Substitutions in a minibinder against UPF0102 protein CODIS_00140

The target is UPF0102 protein CODIS_00140, from Gammaproteobacteria.

Target sequence: MIAKHLEYGQQAEQQALDFLQSRGLRLQERNFRCKTGEIDLVMRDAGTLVFVEVRFRQSNDFGRALETVTASKQRKLLATANRYIQMKRIDSACRFDIVALNGSGSTPMEWIKNAIQIAW

Starting binder sequence: MRSRELLERAIRARPEMAESRQDGRRQWLRAAELAELLGISEAEARELLAAIEELLRSFGIEPHRDPDGNPSVHPGIFLAVLSVAAQELRQ

The predicted pose of the binder on its target:
């Protein structure tokens, strides 16, 4: 159901936002979109601009190898982040984080800082 | 071939470059900043920037030019693009 997926994604995004705010990050912008793609959350961690991709995984949906961030997805994220940086005239450091939410388990949320440098 | 070697050199230097970016330095990288950062000549840095511009275009990113027409890149985008390029080369 399309409506259920939108509702589910909005809940996951809100949970990620609440989590990051509890860790001291400040929200700059939500759901930034342009022709190259979209960024779920743009946050500030002190002076650093943080582009956050929110991902949701159900425990019984186990296609982890298929859900690894592809170069195509990374390129779209980078193009969109670059557009944001140019439009807003950002001079500060920036980084790319992933917040992955798990539908079950003891650790429902995983925060990967600098995901491009580490995971990619 | 020379451009590829410069790209690979920059890729290997990513951890040191990420650590060396501090307050008070210019945030956007031009040839002079890249030359200093990587310990290469300005001529080599210009070649690297040209290669980076080509890579950015392949990502659908419009390369940035300062008011003097000189190419420049935000260091966060620079490092991220290098990281994706490094992953693609290993595959």
């Amino acid at each position: 159901m399309i409506a259920k997926h939108l509702e589910y994604g909005q809940q996951a995004e809100q949970q990620a936002l609440d989590f990051l705010q509890s860790r001291g990050l400040r929200l700059q912008e939500r759901n930034f979109r342009c022709k190259t793609g979209e960024i779920d959350l743009v946050m500030r961690d002190a002076g650093t601009l943080v582009f956050v991709e929110v991902r949701f995984r159900q425990s019984n949906d186990f296609g982890r190898a298929l859900e690894t961030v592809t170069a195509s997805k990374q390129r779209k994220l980078l193009a969109t982040a670059n557009r944001y940086i140019q439009m807003k005239r950002i001079d500060s450091a920036c980084r790319f984080d992933i917040v992955a939410l798990n539908g079950s388990g003891s650790t429902p949320m995983e925060w990967i800082k600098n995901a491009i440098q580490i995971a990619w | 071939m020379r451009s590829r070697e410069l790209l690979e050199r920059a890729i290997r230097a990513r951890p040191e470059m990420a650590e060396s970016r501090q307050d008070g330095r210019r945030q956007w990288l031009r040839a002079a900043e890249l030359a200093e950062l990587l310990g290469i000549s300005e001529a080599e840095a210009r070649e690297l920037l040209a290669a980076i511009e080509e890579l950015l275009r392949s990502f659908g990113i419009e390369p940035h030019r300062d008011p003097d027409g000189n190419p420049s890149v935000h260091p966060g985008i620079f490092l991220a693009v290098l990281s994706v390029a490094a992953q693609e080369l290993r595959q």

All structures here are computer models, and every effect on binding is predicted from them rather than measured.

Step 1. The starting binder, the first parent sequence, receives Q27R and F59Y. Its loop residue Q27 has no stable target contact, while F59, in helix 3, rests against the target's R75 and L78. The predicted outcome for binding is no change. R27 stays unengaged, and Y59 keeps R75 but loses L78, suggesting that another aromatic ring can serve here. The parent sequence is kept.

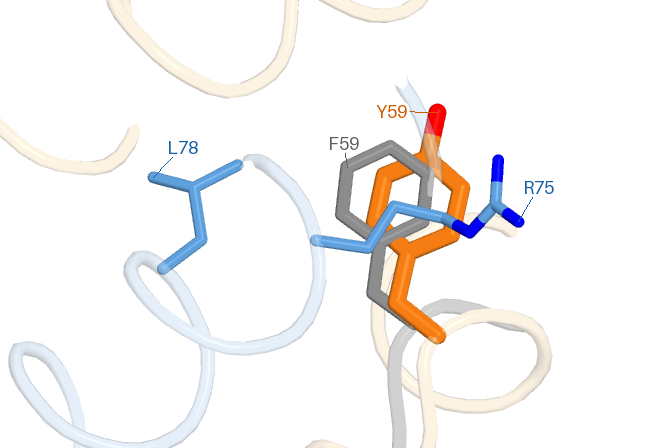
F59Y beside target R75 and L78, with the old side chain gray, the new one orange and target residues blue. Only one of the repeated predictions is pictured each time, with dashes for its possible hydrogen bonds; the text counts only contacts that most of the models share.

Step 2. The binder's loops receive G60F and H74L. G60 grazes the target's T36 and A79; H74 lies against target I85 and C94 and hydrogen-bonds to the S92 backbone. According to the model, the pair likely diminishes binding greatly and is dropped. The variant cannot be placed reliably on the target. Leucine cannot form histidine's side-chain hydrogen bond, but the bulky F60 could also be responsible.

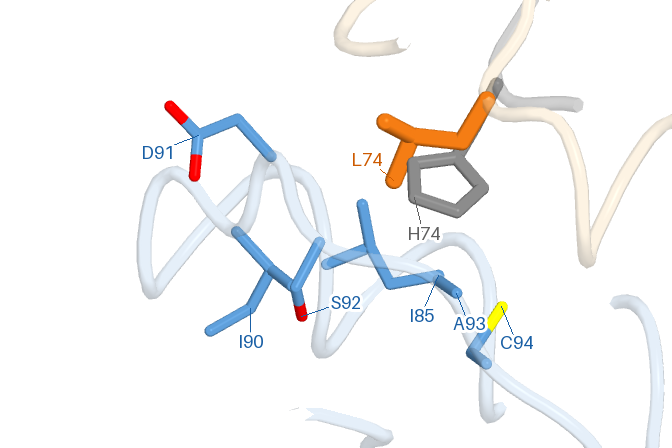
H74L with target I85, I90, D91, S92, A93 and C94.

Step 3. E8K reverses a charge in binder helix 1, at a position with no lasting target contact. It probably makes no difference to predicted binding and is not retained. K8 is equally uninvolved, which plausibly explains the tolerance, although binder V84 loses touch with target L78.

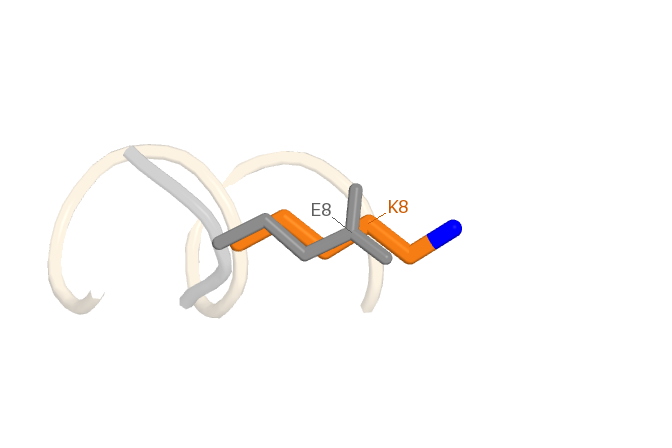
E8K, with no target residue near enough to draw.

Step 4. A80Y replaces an alanine in binder helix 4 that nestles against the target's L78 and F96. The substitution appears detrimental to modelled binding and is discarded. Y80 keeps only L78. Binder E62 gains a backbone hydrogen bond to target N82, but binder F59, I77 and V84 lose target L78, A81 and Q74, respectively. The large ring probably wedges the surfaces apart.

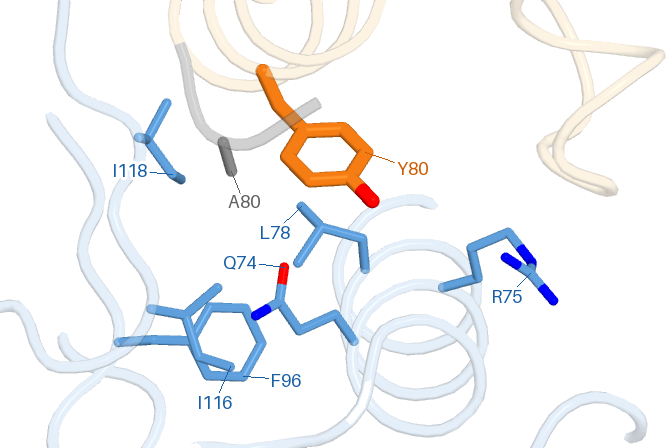
A80Y with target Q74, R75, L78, F96, I116 and I118.

Step 5. Q22E alters a binder loop residue that has no consistent partner on the target. Of the parent sequence and the variant, neither is predicted to bind better, so the parent stands. E22 also finds no partner, and its charge presumably faces solvent.

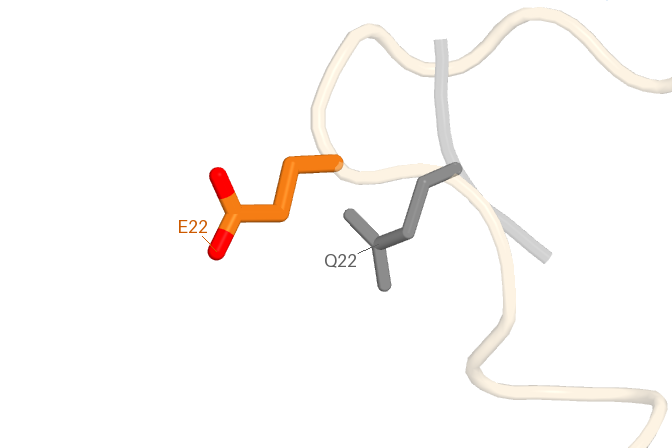
Q22E, with the old binder overlaid on the new pose and no target residue close enough to show.

Step 6. The binder receives E62V in a loop, where the backbone of E62 hydrogen-bonds to target Q86. The computed outcome for binding is no change, and the substitution is left behind. V62 makes the same bond, as is reasonable for an interaction that uses the main chain.

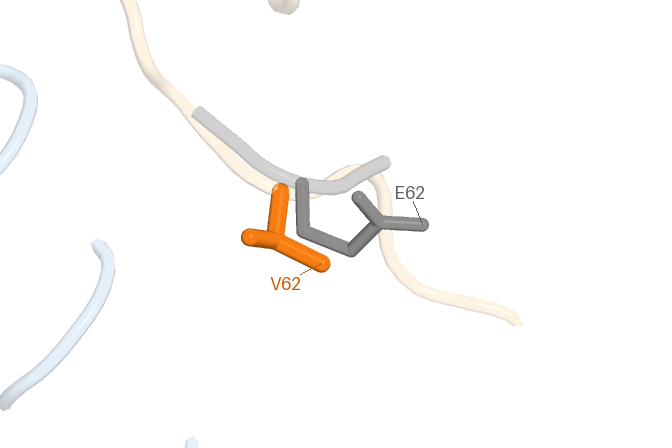
E62V, with no target residue within drawing range.

Step 7. Q27A and V84I are made together. Binder Q27 is unengaged, while V84, in helix 4, meets the target's Q74 and L78. By the model's account, the pair likely has no effect on binding, and the parent sequence remains. A27 makes no steady contact, and the longer I84 adds target R75. Binder I77, L79 and S83 gain target L78, Q117 and the I116 backbone, respectively, but binder E62 loses its bond to Q86. These shifts may offset each other.

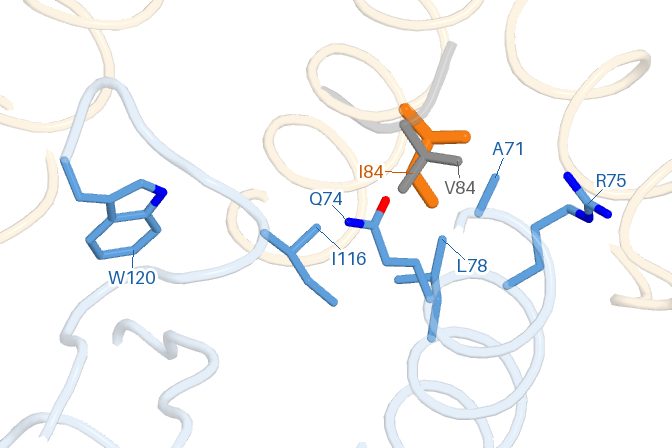
V84I with target A71, Q74, R75, L78, I116 and W120.

Step 8. The binder receives I61V and Q87E. Its loop residue I61 fits against target L78, A79 and N82, and Q87, in helix 4, leans on target W120. The pair probably impairs predicted binding severely and is rejected. No dependable bound arrangement emerges. Valine may underfill the hydrophobic site, or glutamate may be unwelcome beside tryptophan; the two effects cannot be separated.

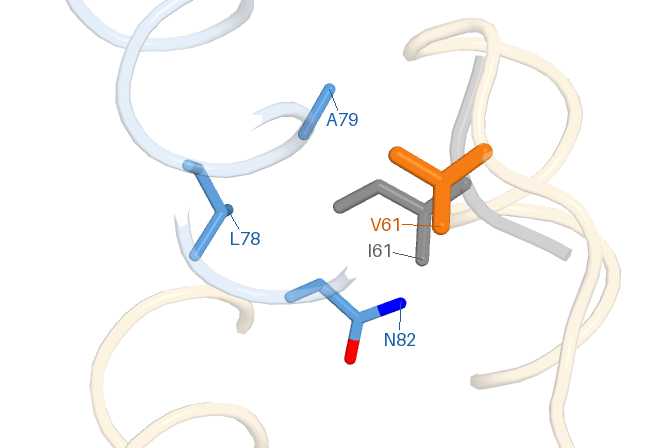
I61V with target L78, A79 and N82.

Step 9. G60S and I61F alter neighboring binder loop residues: G60 brushes target T36 and A79, and I61 contacts target L78, A79 and N82. The pair appears detrimental to computed binding and is not adopted. S60 only skims T36, and both F61 and binder F59 lose L78. A flat ring may fit this helical surface less well than branched isoleucine, though serine could contribute.

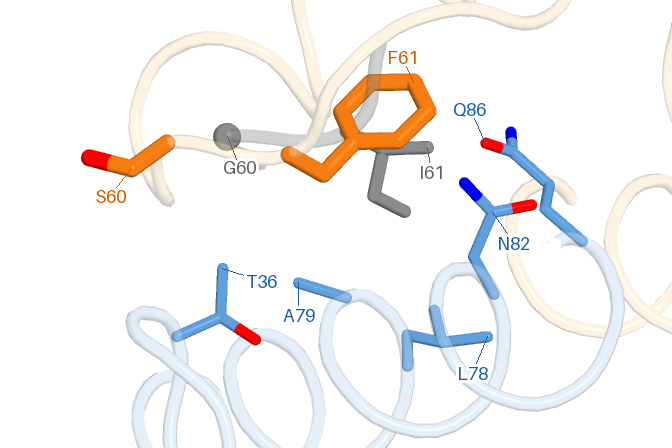
I61F and G60S with target T36, L78, A79, N82 and Q86.

Step 10. I52F changes a residue in binder helix 3 that has no persistent target contact. Of the two designs, the better predicted binder is the variant, which becomes the parent sequence. F52 also stays off the target, while binder W28 gains packing against target D91. The ring may improve the binder's internal fit, but the contacts do not establish a cause.

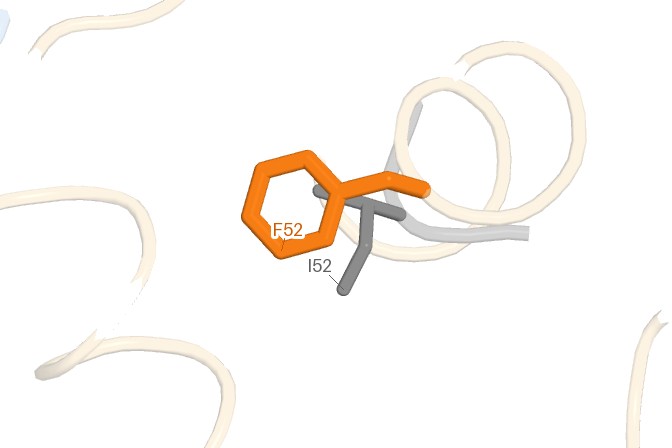
I52F, with no target residue near enough to include.

Step 11. The binder receives H74P, replacing the loop histidine that touches target I85 and C94 and bonds to the S92 backbone. The predicted outcome for binding is a large decline, so histidine stays. P74 retains only I85. Binder I77 gains target F96, but binder W28 loses its I90 backbone bond and D91 packing, and binder S83 loses target W120. With no accompanying substitution, this result suggests that histidine's shape and hydrogen bonding anchor the region.

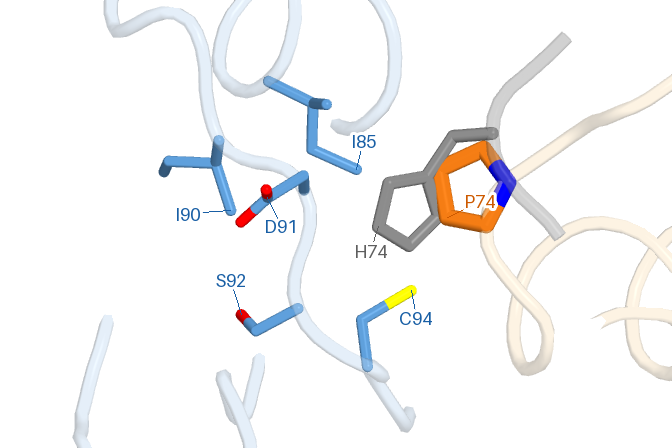
H74P with target I85, I90, D91, S92 and C94.

Step 12. F59W and G60E are introduced where binder helix 3 ends. F59 contacts target R75 and L78, and G60 lightly touches target T36 and A79. From what the model says, the pair likely enhances binding, and both substitutions join the parent sequence. W59 contacts only R75, while E60 remains marginal. Binder E62 gains a backbone bond to target N82 and binder E88 reaches target A71, although binder S58 loses its backbone bond to R75 and A80 loses L78. Tryptophan's broad ring may suit arginine, but neither substitution can be credited alone.

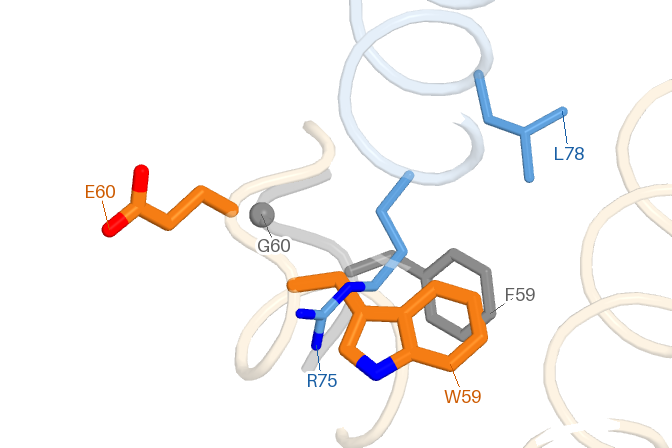
F59W and G60E with target R75 and L78.

Step 13. The binder receives R14K in helix 1 and I77V in helix 4. R14 just reaches target W120, while I77 sits against target A81, N82 and I85. The pair probably impairs modelled binding and is set aside. K14 settles against W120 and binder A80 regains target L78, but V77 keeps only N82. Lost hydrophobic packing at binder position 77 is the likelier cause, though it is not isolated.

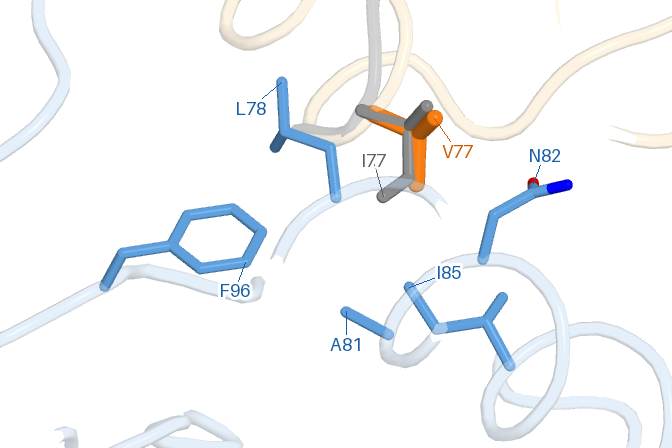
I77V with target L78, A81, N82, I85 and F96.

Step 14. S83K lengthens a residue in binder helix 4 that adjoins target I116. It appears detrimental to predicted binding, and serine is kept. K83 touches target I116, Q117 and W120, while binder R26, W28 and A80 gain target S92, Q86 and L78, respectively. The added contacts do not explain the decline; confining a long, charged side chain near hydrophobic residues may be costly.

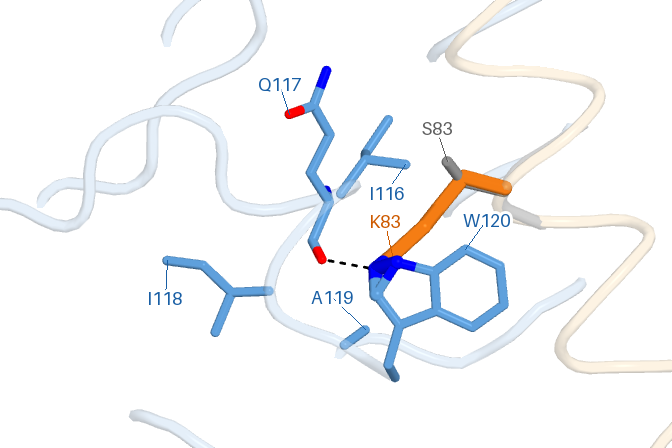
S83K with target I116, Q117, I118, A119 and W120.

Step 15. E88D shortens a residue in binder helix 4 that touches target A71 and forms a salt bridge with target R75. Between parent sequence and variant, neither is expected to bind better, and the parent continues. D88 loses A71 but preserves the salt bridge, and binder Q87 gains a hydrogen bond to target Q74. Either acid seems able to serve.

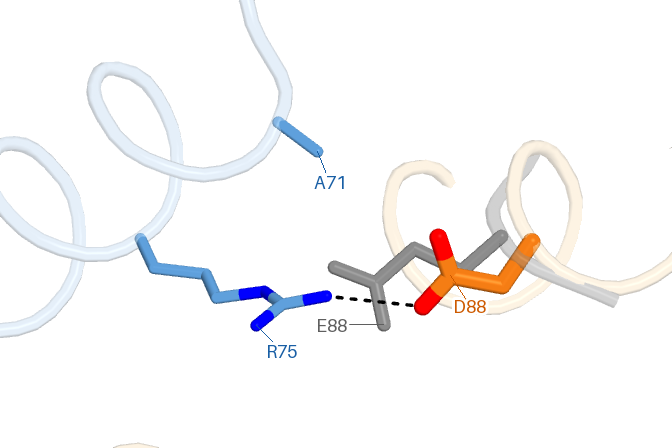
E88D with target A71 and R75.

Step 16. The binder receives P75L at the start of helix 4, where proline has no stable target contact. The computed outcome for binding is an improvement, and L75 enters the parent sequence. Leucine makes no steady contact either, but binder Q27 gains a backbone hydrogen bond to target D91 and packs against target A93. The effect seems indirect, perhaps an adjustment of the neighboring binder loop.

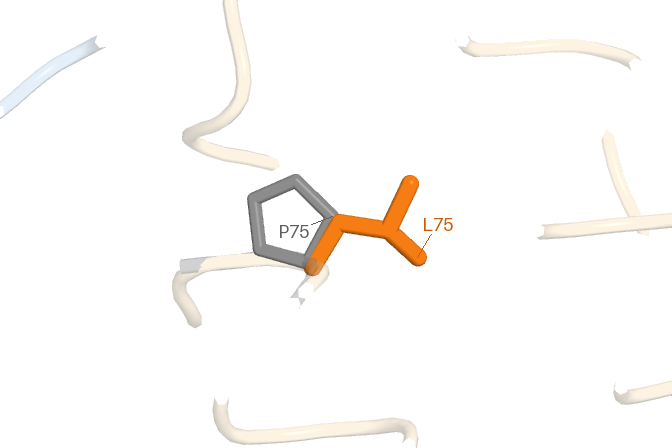
P75L, with no target residue close enough to appear.

Step 17. R26E reverses the charge of a binder loop residue that grazes target D91. The model indicates that it likely has no effect on binding, and it is not kept. E26 makes no lasting contact. Binder Q27 loses its bond to D91 and W28 its packing there, while binder H74 gains target A93. These D91 interactions may therefore contribute little.

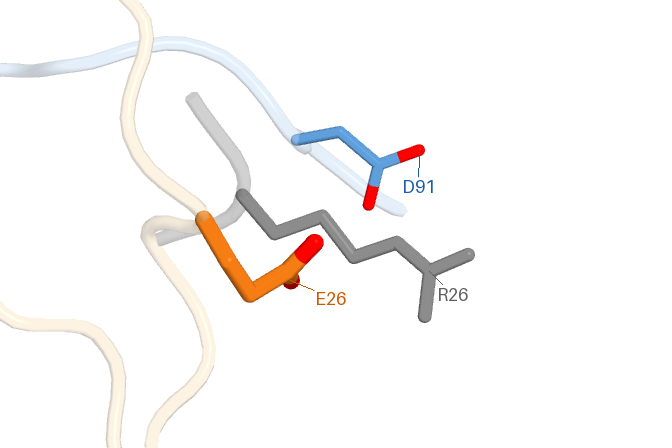
R26E with target D91.

Step 18. S83A removes the hydroxyl from the binder serine lying against target I116. It probably makes no difference to computed binding, so the parent sequence is unchanged. A83 only skims target I116 and Q117. Taken with S83K, this suggests that small size matters more here than the hydroxyl.

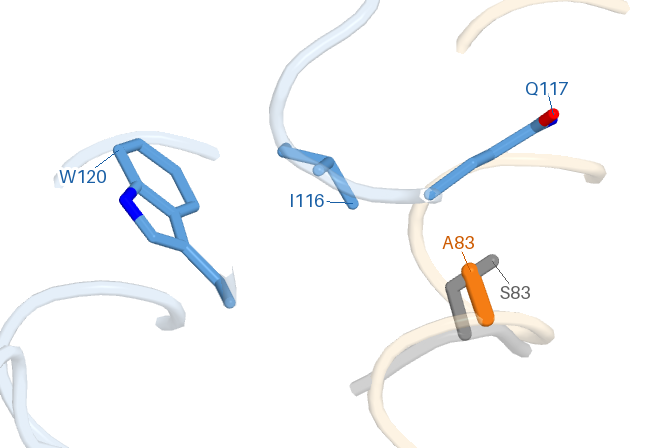
S83A with target I116, Q117 and W120.

Step 19. H74W and I77H are combined. Binder H74 contacts target I85, C94 and the S92 backbone; binder I77 contacts target A81, N82 and I85. The pair appears highly detrimental to predicted binding and is discarded. The binder shifts, W74 keeps only C94, and H77 scarcely reaches N82. Binder Q27 loses target D91 and S92, while binder R14, R21 and R26 engage target W120, Q117 and I90, respectively. Extra bulk at 74, polarity at 77, or both plausibly disrupt the fit around I85.

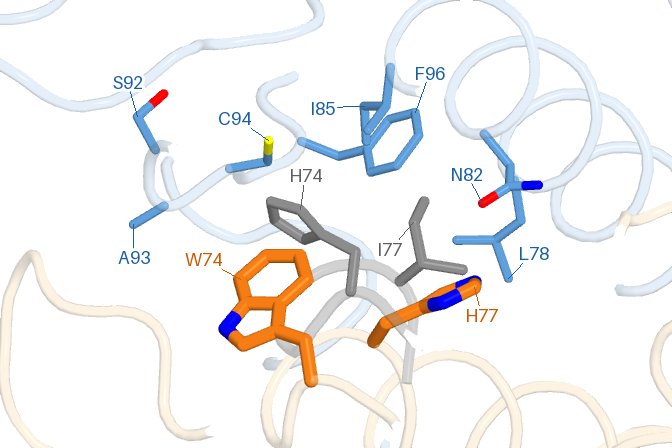
I77H and H74W with target L78, N82, I85, S92, A93, C94 and F96.

The best design comes from step 16 and carries I52F, F59W, G60E and P75L. It is predicted to bind far better than the starting binder, with a confidently modelled interface.

Final binder sequence: MRSRELLERAIRARPEMAESRQDGRRQWLRAAELAELLGISEAEARELLAAFEELLRSWEIEPHRDPDGNPSVHLGIFLAVLSVAAQELRQ

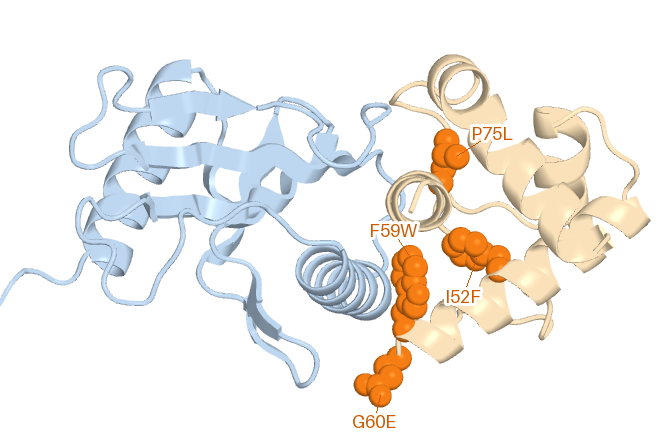
The final complex, with the target pale blue, the binder pale orange and side chains that differ from the start as orange spheres.

The predictions favor a binder that covers the target helix from Q74 to Q86 with closely fitted hydrophobic side chains. Isoleucine is favored at binder positions 61 and 77, although the evidence comes from paired substitutions, and valine or isoleucine suits 84. Toward the target's I90 to C94 segment, the models retain binder W28 and favor H74, both rings that combine packing with a hydrogen bond to the target backbone. Target R75 is met by an aromatic residue at binder 59 and an acid at 88, while binder Q87 rests on target W120.

Small residues are favored at binder 80 and 83, facing target F96 and I116. The predictions argue against tyrosine at 80, lysine at 83 and replacing H74, and advise caution in altering either isoleucine. Added contacts alone do not ensure better predicted binding, whereas F52 and L75 improve it without steadily touching the target themselves.